# Substitutions in a minibinder against an antibiotic biosynthesis monooxygenase family protein

The site on this antibiotic biosynthesis monooxygenase family protein from Micrococcales poses a mixed chemical problem. Hydrophobic side chains from helices, a loop and a strand lie among glutamates and other polar groups. A binder has to cover the nonpolar surface without stranding the polar groups nearby.

Target sequence: MSVLEVAQLTIRDGNQSAFEADFANAHRYVQEAEGHLSSELRKSTDTDTNYVFLVEWQRLEDHIEVFAASPEFAAFQSVIGPHLAGEPSVEHYEKI

Starting design, an 87-residue minibinder: SRRRFQRALRKEIRFLKRAAKKASGEDKRFLRTIIRVIEQMLKSARNANGIFAGYYFKFLEIRVARHKNPRVKRMVSKILRKLRRAR

Predicted structure:
Amino acid sequence: MSVLEVAQLTIRDGNQSAFEADFANAHRYVQEAEGHLSSELRKSTDTDTNYVFLVEWQRLEDHIEVFAASPEFAAFQSVIGPHLAGEPSVEHYEKI
Amino acid sequence: SRRRFQRALRKEIRFLKRAAKKASGEDKRFLRTIIRVIEQMLKSARNANGIFAGYYFKFLEIRVARHKNPRVKRMVSKILRKLRRAR
């Protein structure tokens, strides 16, 4: 069953524009992943440093086992990690 | 600390590899998956200062919750607790 990954990101204050530019370049690492169906980054209208990354995966295992162990995730981390203010959170959801 | 966490990761990888050699069937496949993810967590700890460690712990905990053999689940859960303490 497909799942929605919801990853909440807090960006270091002042880094938002640089983060968005780097994310545009790094997004392909996620888009090229086995089992990727769709994804998008959205900025919070409430808190200027907060973003949500929404990724639809064909199977939960594609995210938590395959992508988790992949060089693509490592590449994604190296590009976006310097902008993060703290650990991102993640949760997975399925259709009801 | 970074050094303490990395040492703990390497130690547990060695232990899990020994356990996987002795295991069969679904237990062996599960342990191999856990090993692959923890190996990437070690690389991340070296290269990205560990800011993604919470992601890896979440992934591992979800995978443990889905495994059926309770003895193997308990073994890996204890390892994850040790790794969290070592951060």

All structures and changes in binding described here come from computation, not from experiment.

The binder meets the target mainly through its third helix, which runs from the target's loop around L84, past F73 and V90, to L60 and E61. Its second helix lies alongside, reaching target E65, A69 and Q77. Every substitution is in the binder, and each variant is built on and compared with the best design so far.

## 1. Positions 37 and 56

V to Y at position 37, with Y to E at position 56, is strongly disfavored by the calculation. On the second helix, Y37 rests on target A68, which valine only grazed. On the third, E56 keeps the tyrosine's hydrogen bond to target Q77 but loses its packing against F73. Trading an aromatic contact for a charge beside a nonpolar ring is plausibly costly, although the added bulk at 37 could also be responsible.

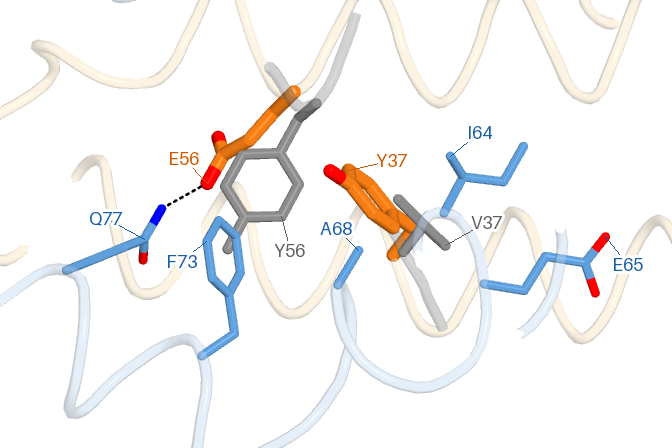
Y to E at position 56 and V to Y at position 37 near target I64, E65, A68, F73 and Q77, with old side chains in gray, new ones in orange and target residues in blue. In every panel, a dashed line is a polar contact in that particular model; the text follows the consensus of the predictions, so the two can differ.

## 2. Position 36

With R to W at position 36, the binder is predicted to bind much more weakly. The arginine hardly reaches target A69, whereas tryptophan lies against both E65 and A69. Elsewhere, binder K58 gains a salt bridge to target E91 but loses its hydrogen bond to the V90 backbone, and binder T33 and F59 lose contacts. The large ring may unsettle the seating of both helices.

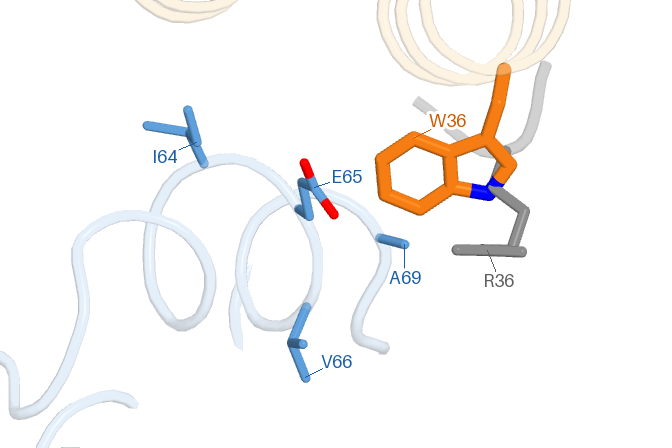
R to W at position 36, with target I64, E65, V66 and A69.

## 3. Positions 55 and 66

Y to M at position 55 and R to F at position 66 together come out ahead in the prediction, and both are carried forward. Methionine keeps the contacts with target F73 and V90 while giving up P88. Phenylalanine still touches target L60 but cannot form the arginine's salt bridge to E61. Binder K58 now pairs with target E91, and binder F59 shifts from F73 to H92. A flexible methionine may fit this hydrophobic patch more easily than tyrosine, but the two effects cannot be separated.

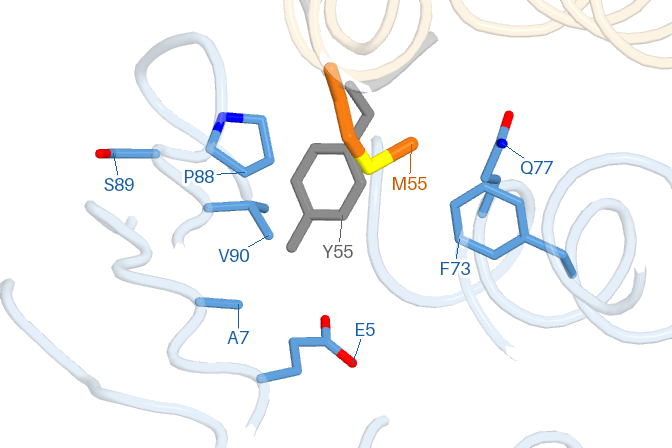
Y to M at position 55, with target residues including F73, P88 and V90.

## 4. Positions 52 and 58

The calculation strongly disfavors F to Y at position 52 combined with K to R at position 58. Y52 retains the contacts with target Q77, G81, L84 and P88 and adds F73. R58 keeps only a faint touch on the target strand, where lysine hydrogen-bonded to the V90 backbone and paired with E91. Those lost bonds are a likely cost, and a hydroxyl in the largely nonpolar surroundings of 52 may be another.

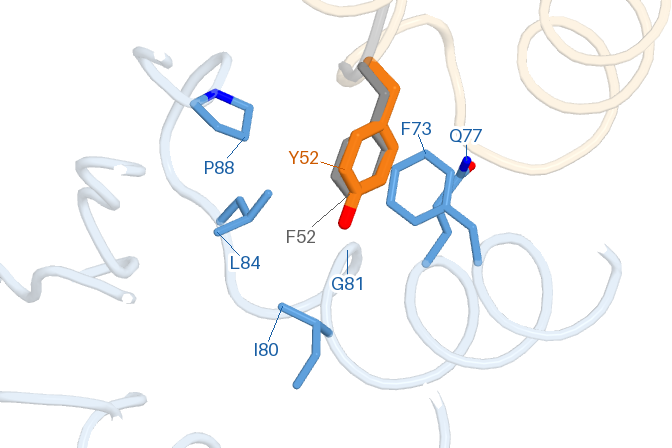
F to Y at position 52, with target F73, Q77, I80, G81, L84 and P88.

## 5. Positions 36 and 52

A variant with R to D at position 36 and F to I at position 52 falls far behind in the prediction. Aspartate, like arginine, scarcely meets target A69. Isoleucine holds on to target Q77 and G81 but does not reach L84 or P88, and binder K58 loses both polar links to the strand. The shorter side chain at 52 is the likelier cause, though it is not tested alone.

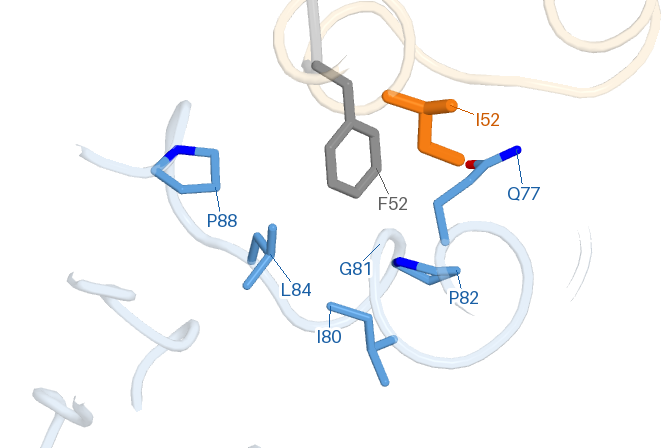
F to I at position 52, with target Q77, I80, G81, P82, L84 and P88.

## 6. Position 51

I to P at position 51 is predicted to weaken binding. Isoleucine covers target L84 and G86, while proline keeps only L84. Farther along the third helix, binder K58 loses its salt bridge to E91 and binder F59 leaves H92. Proline's smaller reach and constrained backbone may shift the helix.

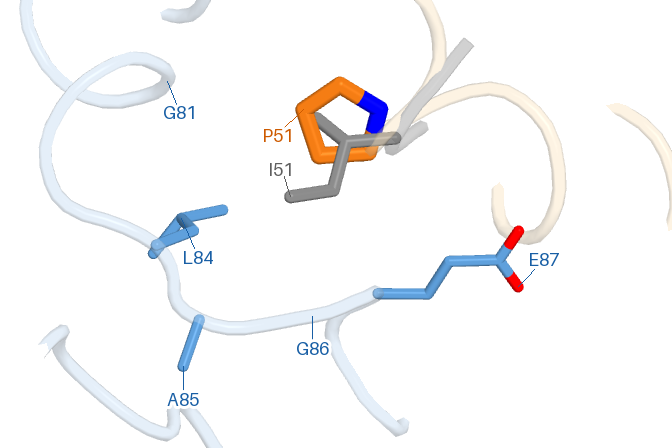
I to P at position 51, with target G81, L84, A85, G86 and E87.

## 7. Positions 59 and 66

F to L at position 59, with F to R at position 66, is favored by the calculation, and this variant becomes the best design so far. Leucine stays on target H63 and I64 but gives up A68 and H92. The restored arginine touches L60 and regains the salt bridge to E61. Binder V37 and R63 also settle against target A68 and I64, respectively. A smaller residue at 59 may let the helices sit closer, though the recovered charge pair could also explain the gain.

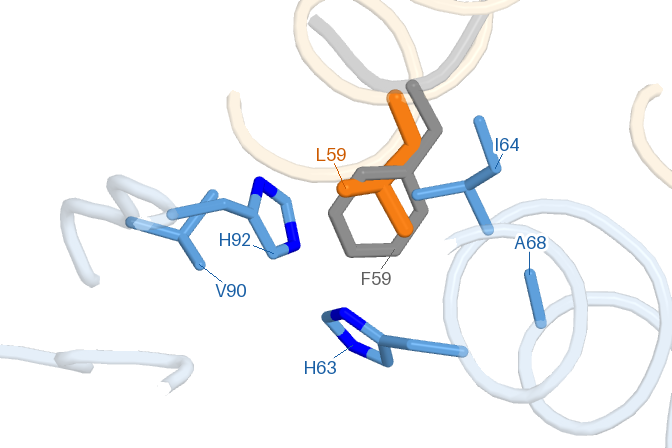
F to L at position 59, with target H63, I64, A68, V90 and H92.

## 8. Position 46

R to E at position 46 leaves predicted binding about the same and is not kept. Neither side chain on the second helix makes a lasting contact with the target, which probably explains why the charge can be reversed.

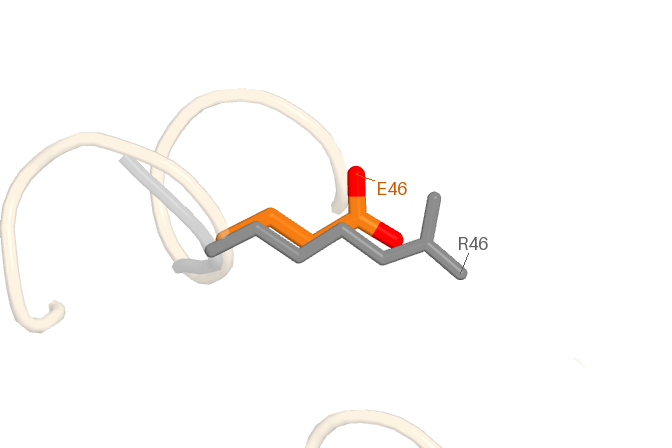
R to E at position 46, with no target residue close enough to be drawn.

## 9. Positions 33 and 62

Pairing T to K at position 33 with I to F at position 62 gives much weaker predicted binding. Threonine lies against target E65, but lysine finds no stable partner despite its complementary charge. F62 spreads over target E61, I64 and E65, where isoleucine touched only I64. Binder V37 and Q40 lose their packing, and M55 leaves target V90. The ring may wedge the helices out of place, although the loss at 33 could contribute.

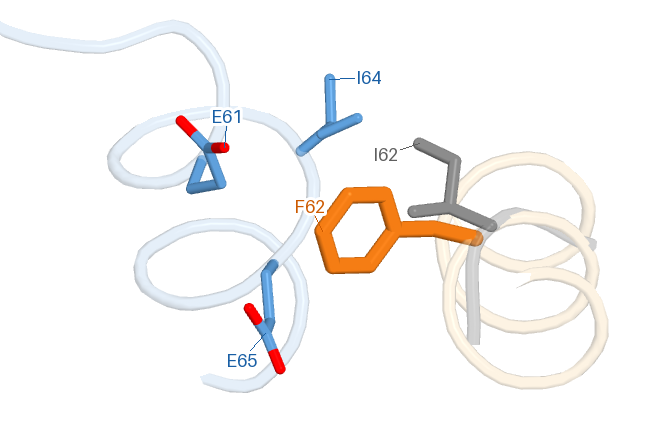
I to F at position 62, with target E61, I64 and E65, and the old binder laid onto the new pose.

## 10. Position 49

The calculation is essentially indifferent to N to Q at position 49, so asparagine stays. This residue sits in the loop between the second and third helices, and neither amide engages the target steadily.

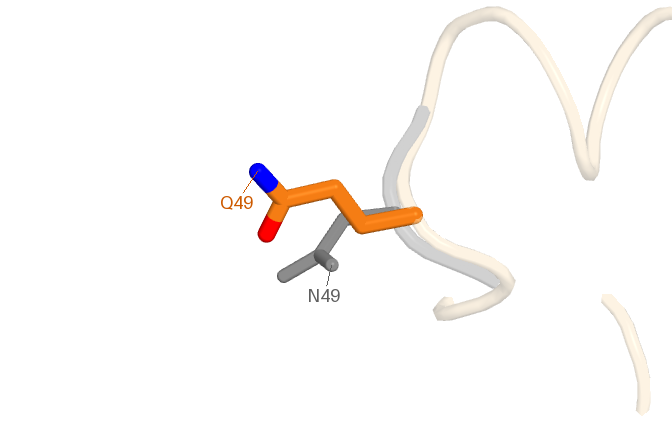
N to Q at position 49, with no target residue near enough to be shown.

## 11. Position 40

With Q to A at position 40, the binder is predicted to bind more tightly, and the substitution is carried forward. Glutamine packs against target A69 and hydrogen-bonds to its backbone, while alanine keeps just the packing. The contacts alone do not explain the gain. Alanine favors helices and has no flexible side chain to immobilize, which may outweigh the lost bond.

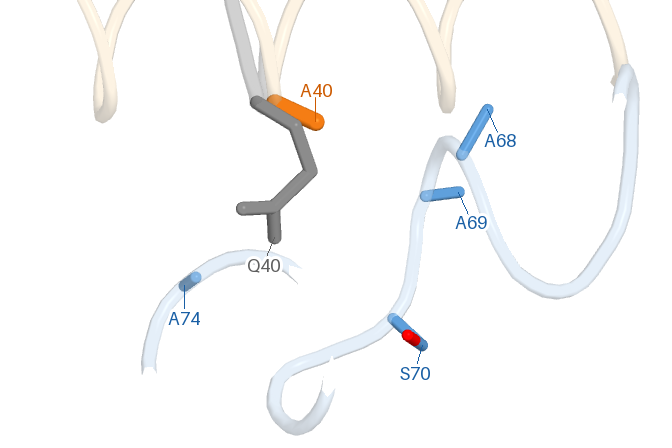
Q to A at position 40, with target A68, A69, S70 and A74.

## 12. Positions 45 and 55

A to V at position 45 plus M to V at position 55 comes out roughly level in the prediction and is not adopted. Position 45 stays clear of the target. V55 keeps target V90 and exchanges F73 for P88, while the backbone of binder G54 gains a hydrogen bond to E87. The patch seems to accept more than one aliphatic shape.

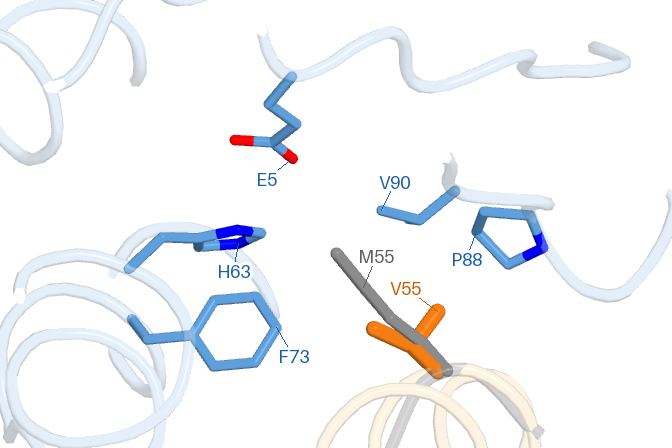
M to V at position 55, with target E5, H63, F73, P88 and V90.

## 13. Position 44

S to T at position 44 makes little difference to predicted binding, and serine is retained. Serine hydrogen-bonds to target Q77, whereas threonine packs against A74 and Q77. The new packing may offset the lost bond.

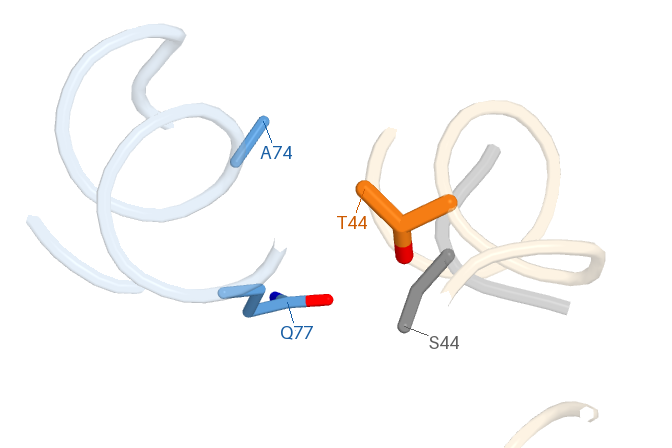
S to T at position 44, with target A74 and Q77.

## 14. Positions 54 and 55

G to Y at position 54, together with M to S at position 55, is disfavored by the calculation. Tyrosine lies on target G86 and E87, a loop that glycine only brushed. Serine abandons target F73 and V90 and hydrogen-bonds to Q77, while binder S44 loses its own bond to that residue. Uncovering the hydrophobic patch is a plausible cost, but the tyrosine may also displace its neighbors, since binder I51 and F52 both lose packing.

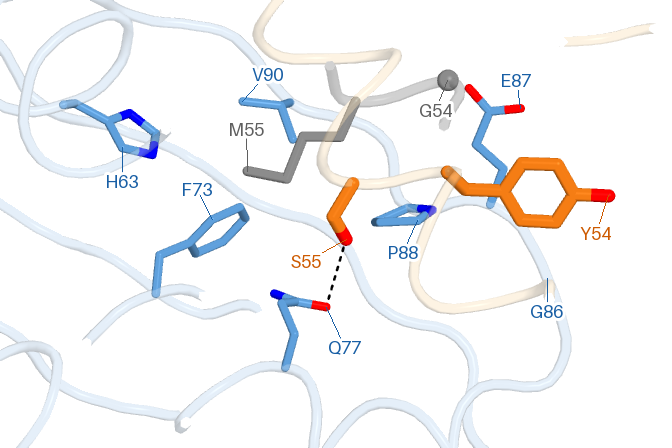
M to S at position 55 and G to Y at position 54, with target residues including F73, Q77, G86, E87 and V90.

## 15. Position 36

R to E at position 36 neither helps nor hurts appreciably in the prediction, so arginine remains. Both residues only skim target A69. This tolerance of a negative charge suggests that variant 5 suffers mainly from its isoleucine at 52, although aspartate and glutamate are not equivalent in a helix.

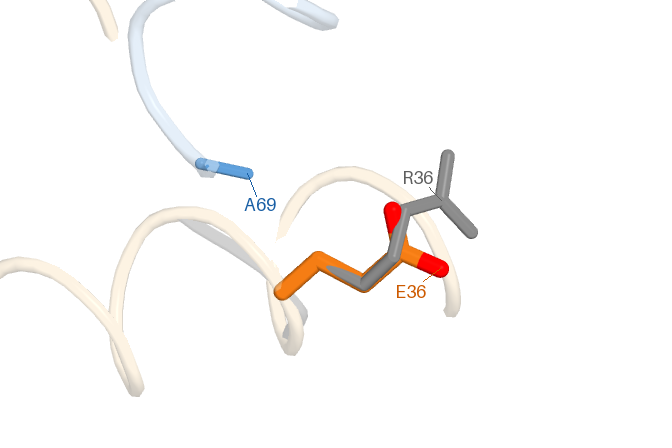
R to E at position 36, with target A69.

## 16. Positions 52 and 63

Far weaker binding is predicted for F to A at position 52 with R to G at position 63. Phenylalanine contacts target Q77, I80, G81, L84 and P88, while alanine hardly reaches even Q77. Glycine gives up the arginine's packing on target I64 and E65 and its salt bridge to E65, and may destabilize the helix. Binder Y56 and K58 lose their hydrogen bonds too. Either substitution could account for much of the loss.

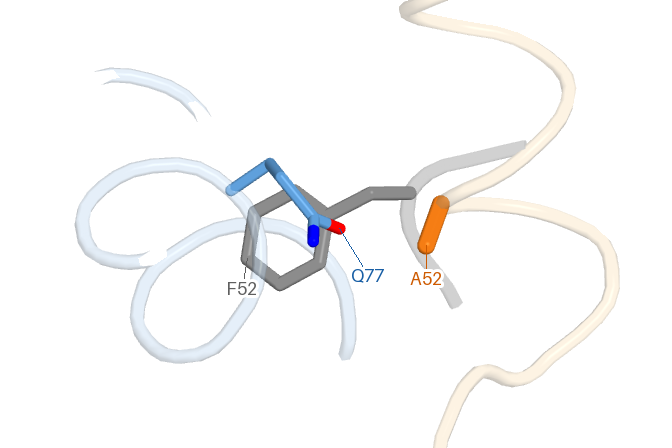
F to A at position 52, with target Q77, and the old binder laid onto the new pose.

## 17. Positions 54 and 55

G to N at position 54 and M to R at position 55 put the design far behind in the prediction. The modelled complex is too uncertain for new contacts to be assigned. Methionine lies against target F73 and V90, so a charged replacement is plausibly a poor match, but asparagine near target E87 cannot be ruled out as a cause.

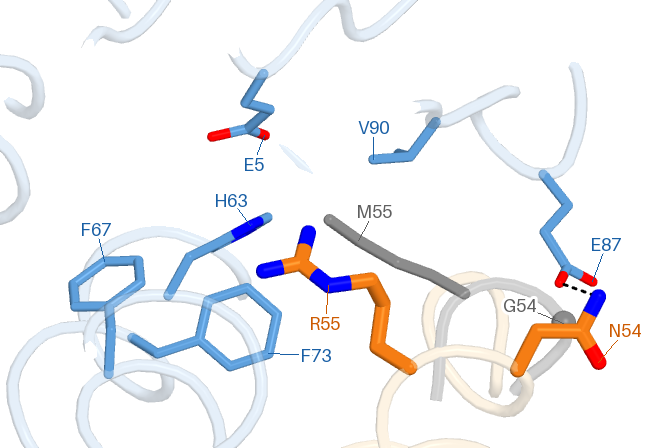
M to R at position 55 and G to N at position 54, with target E5, H63, F67, F73, E87 and V90.

## 18. Positions 56 and 59

Y to F at position 56, with L to H at position 59, is heavily disfavored by the calculation. F56 packs against target F73 and Q77 but lacks the hydroxyl that bonded to Q77. H59 meets the same target residues as leucine, H63 and I64, with a more polar side chain. Binder V37 and R63 lose the packing gained in variant 7. The missing hydrogen bond and the burial of histidine are both reasonable explanations.

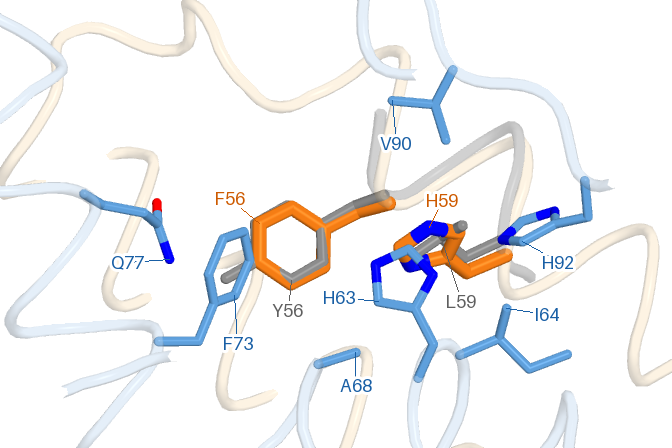
L to H at position 59 and Y to F at position 56, with target residues including H63, I64, F73 and Q77.

## The final design

The best design overall is variant 11, which is predicted to bind far more tightly than the starting design and has a confidently modelled interface. It carries Q to A at position 40, Y to M at position 55 and F to L at position 59, with position 66 back at arginine.

Final sequence: SRRRFQRALRKEIRFLKRAAKKASGEDKRFLRTIIRVIEAMLKSARNANGIFAGMYFKLLEIRVARHKNPRVKRMVSKILRKLRRAR

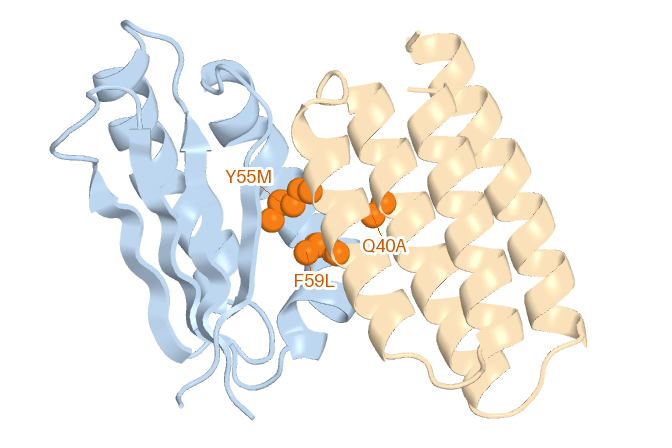
The final complex, with the target in pale blue, the binder in pale orange and side chains that differ from the start as orange spheres.

## What this target wants from a binder

The predictions favor a nonpolar face on the binder's third helix. It has isoleucine at 51 on the target's loop, phenylalanine at 52 reaching I80, L84 and P88, methionine or valine at 55 against V90, and leucine at 59 and isoleucine at 62 against I64. Tyrosine at 56 both covers target F73 and hydrogen-bonds to Q77. Around this face, the favored design uses lysine at 58 for the V90 backbone and arginines at 63, 66 and 87 for target E65, E61 and E87. Most of these preferences rest on paired substitutions, and position 87 is never varied.

On the second helix, the predictions favor alanine over glutamine at 40 and accept serine or threonine at 44. Positions 36 and 46 tolerate charge reversal, and 45 and 49 accept modest changes. The calculation disfavors tryptophan at 36 and proline at 51, along with variants that shrink 52, make 55 or 59 polar, remove the tyrosine at 56, or add a ring at 37, 54 or 62. All the net substitutions shrink a side chain, which suggests that the predictions reward a close fit here more than added bulk.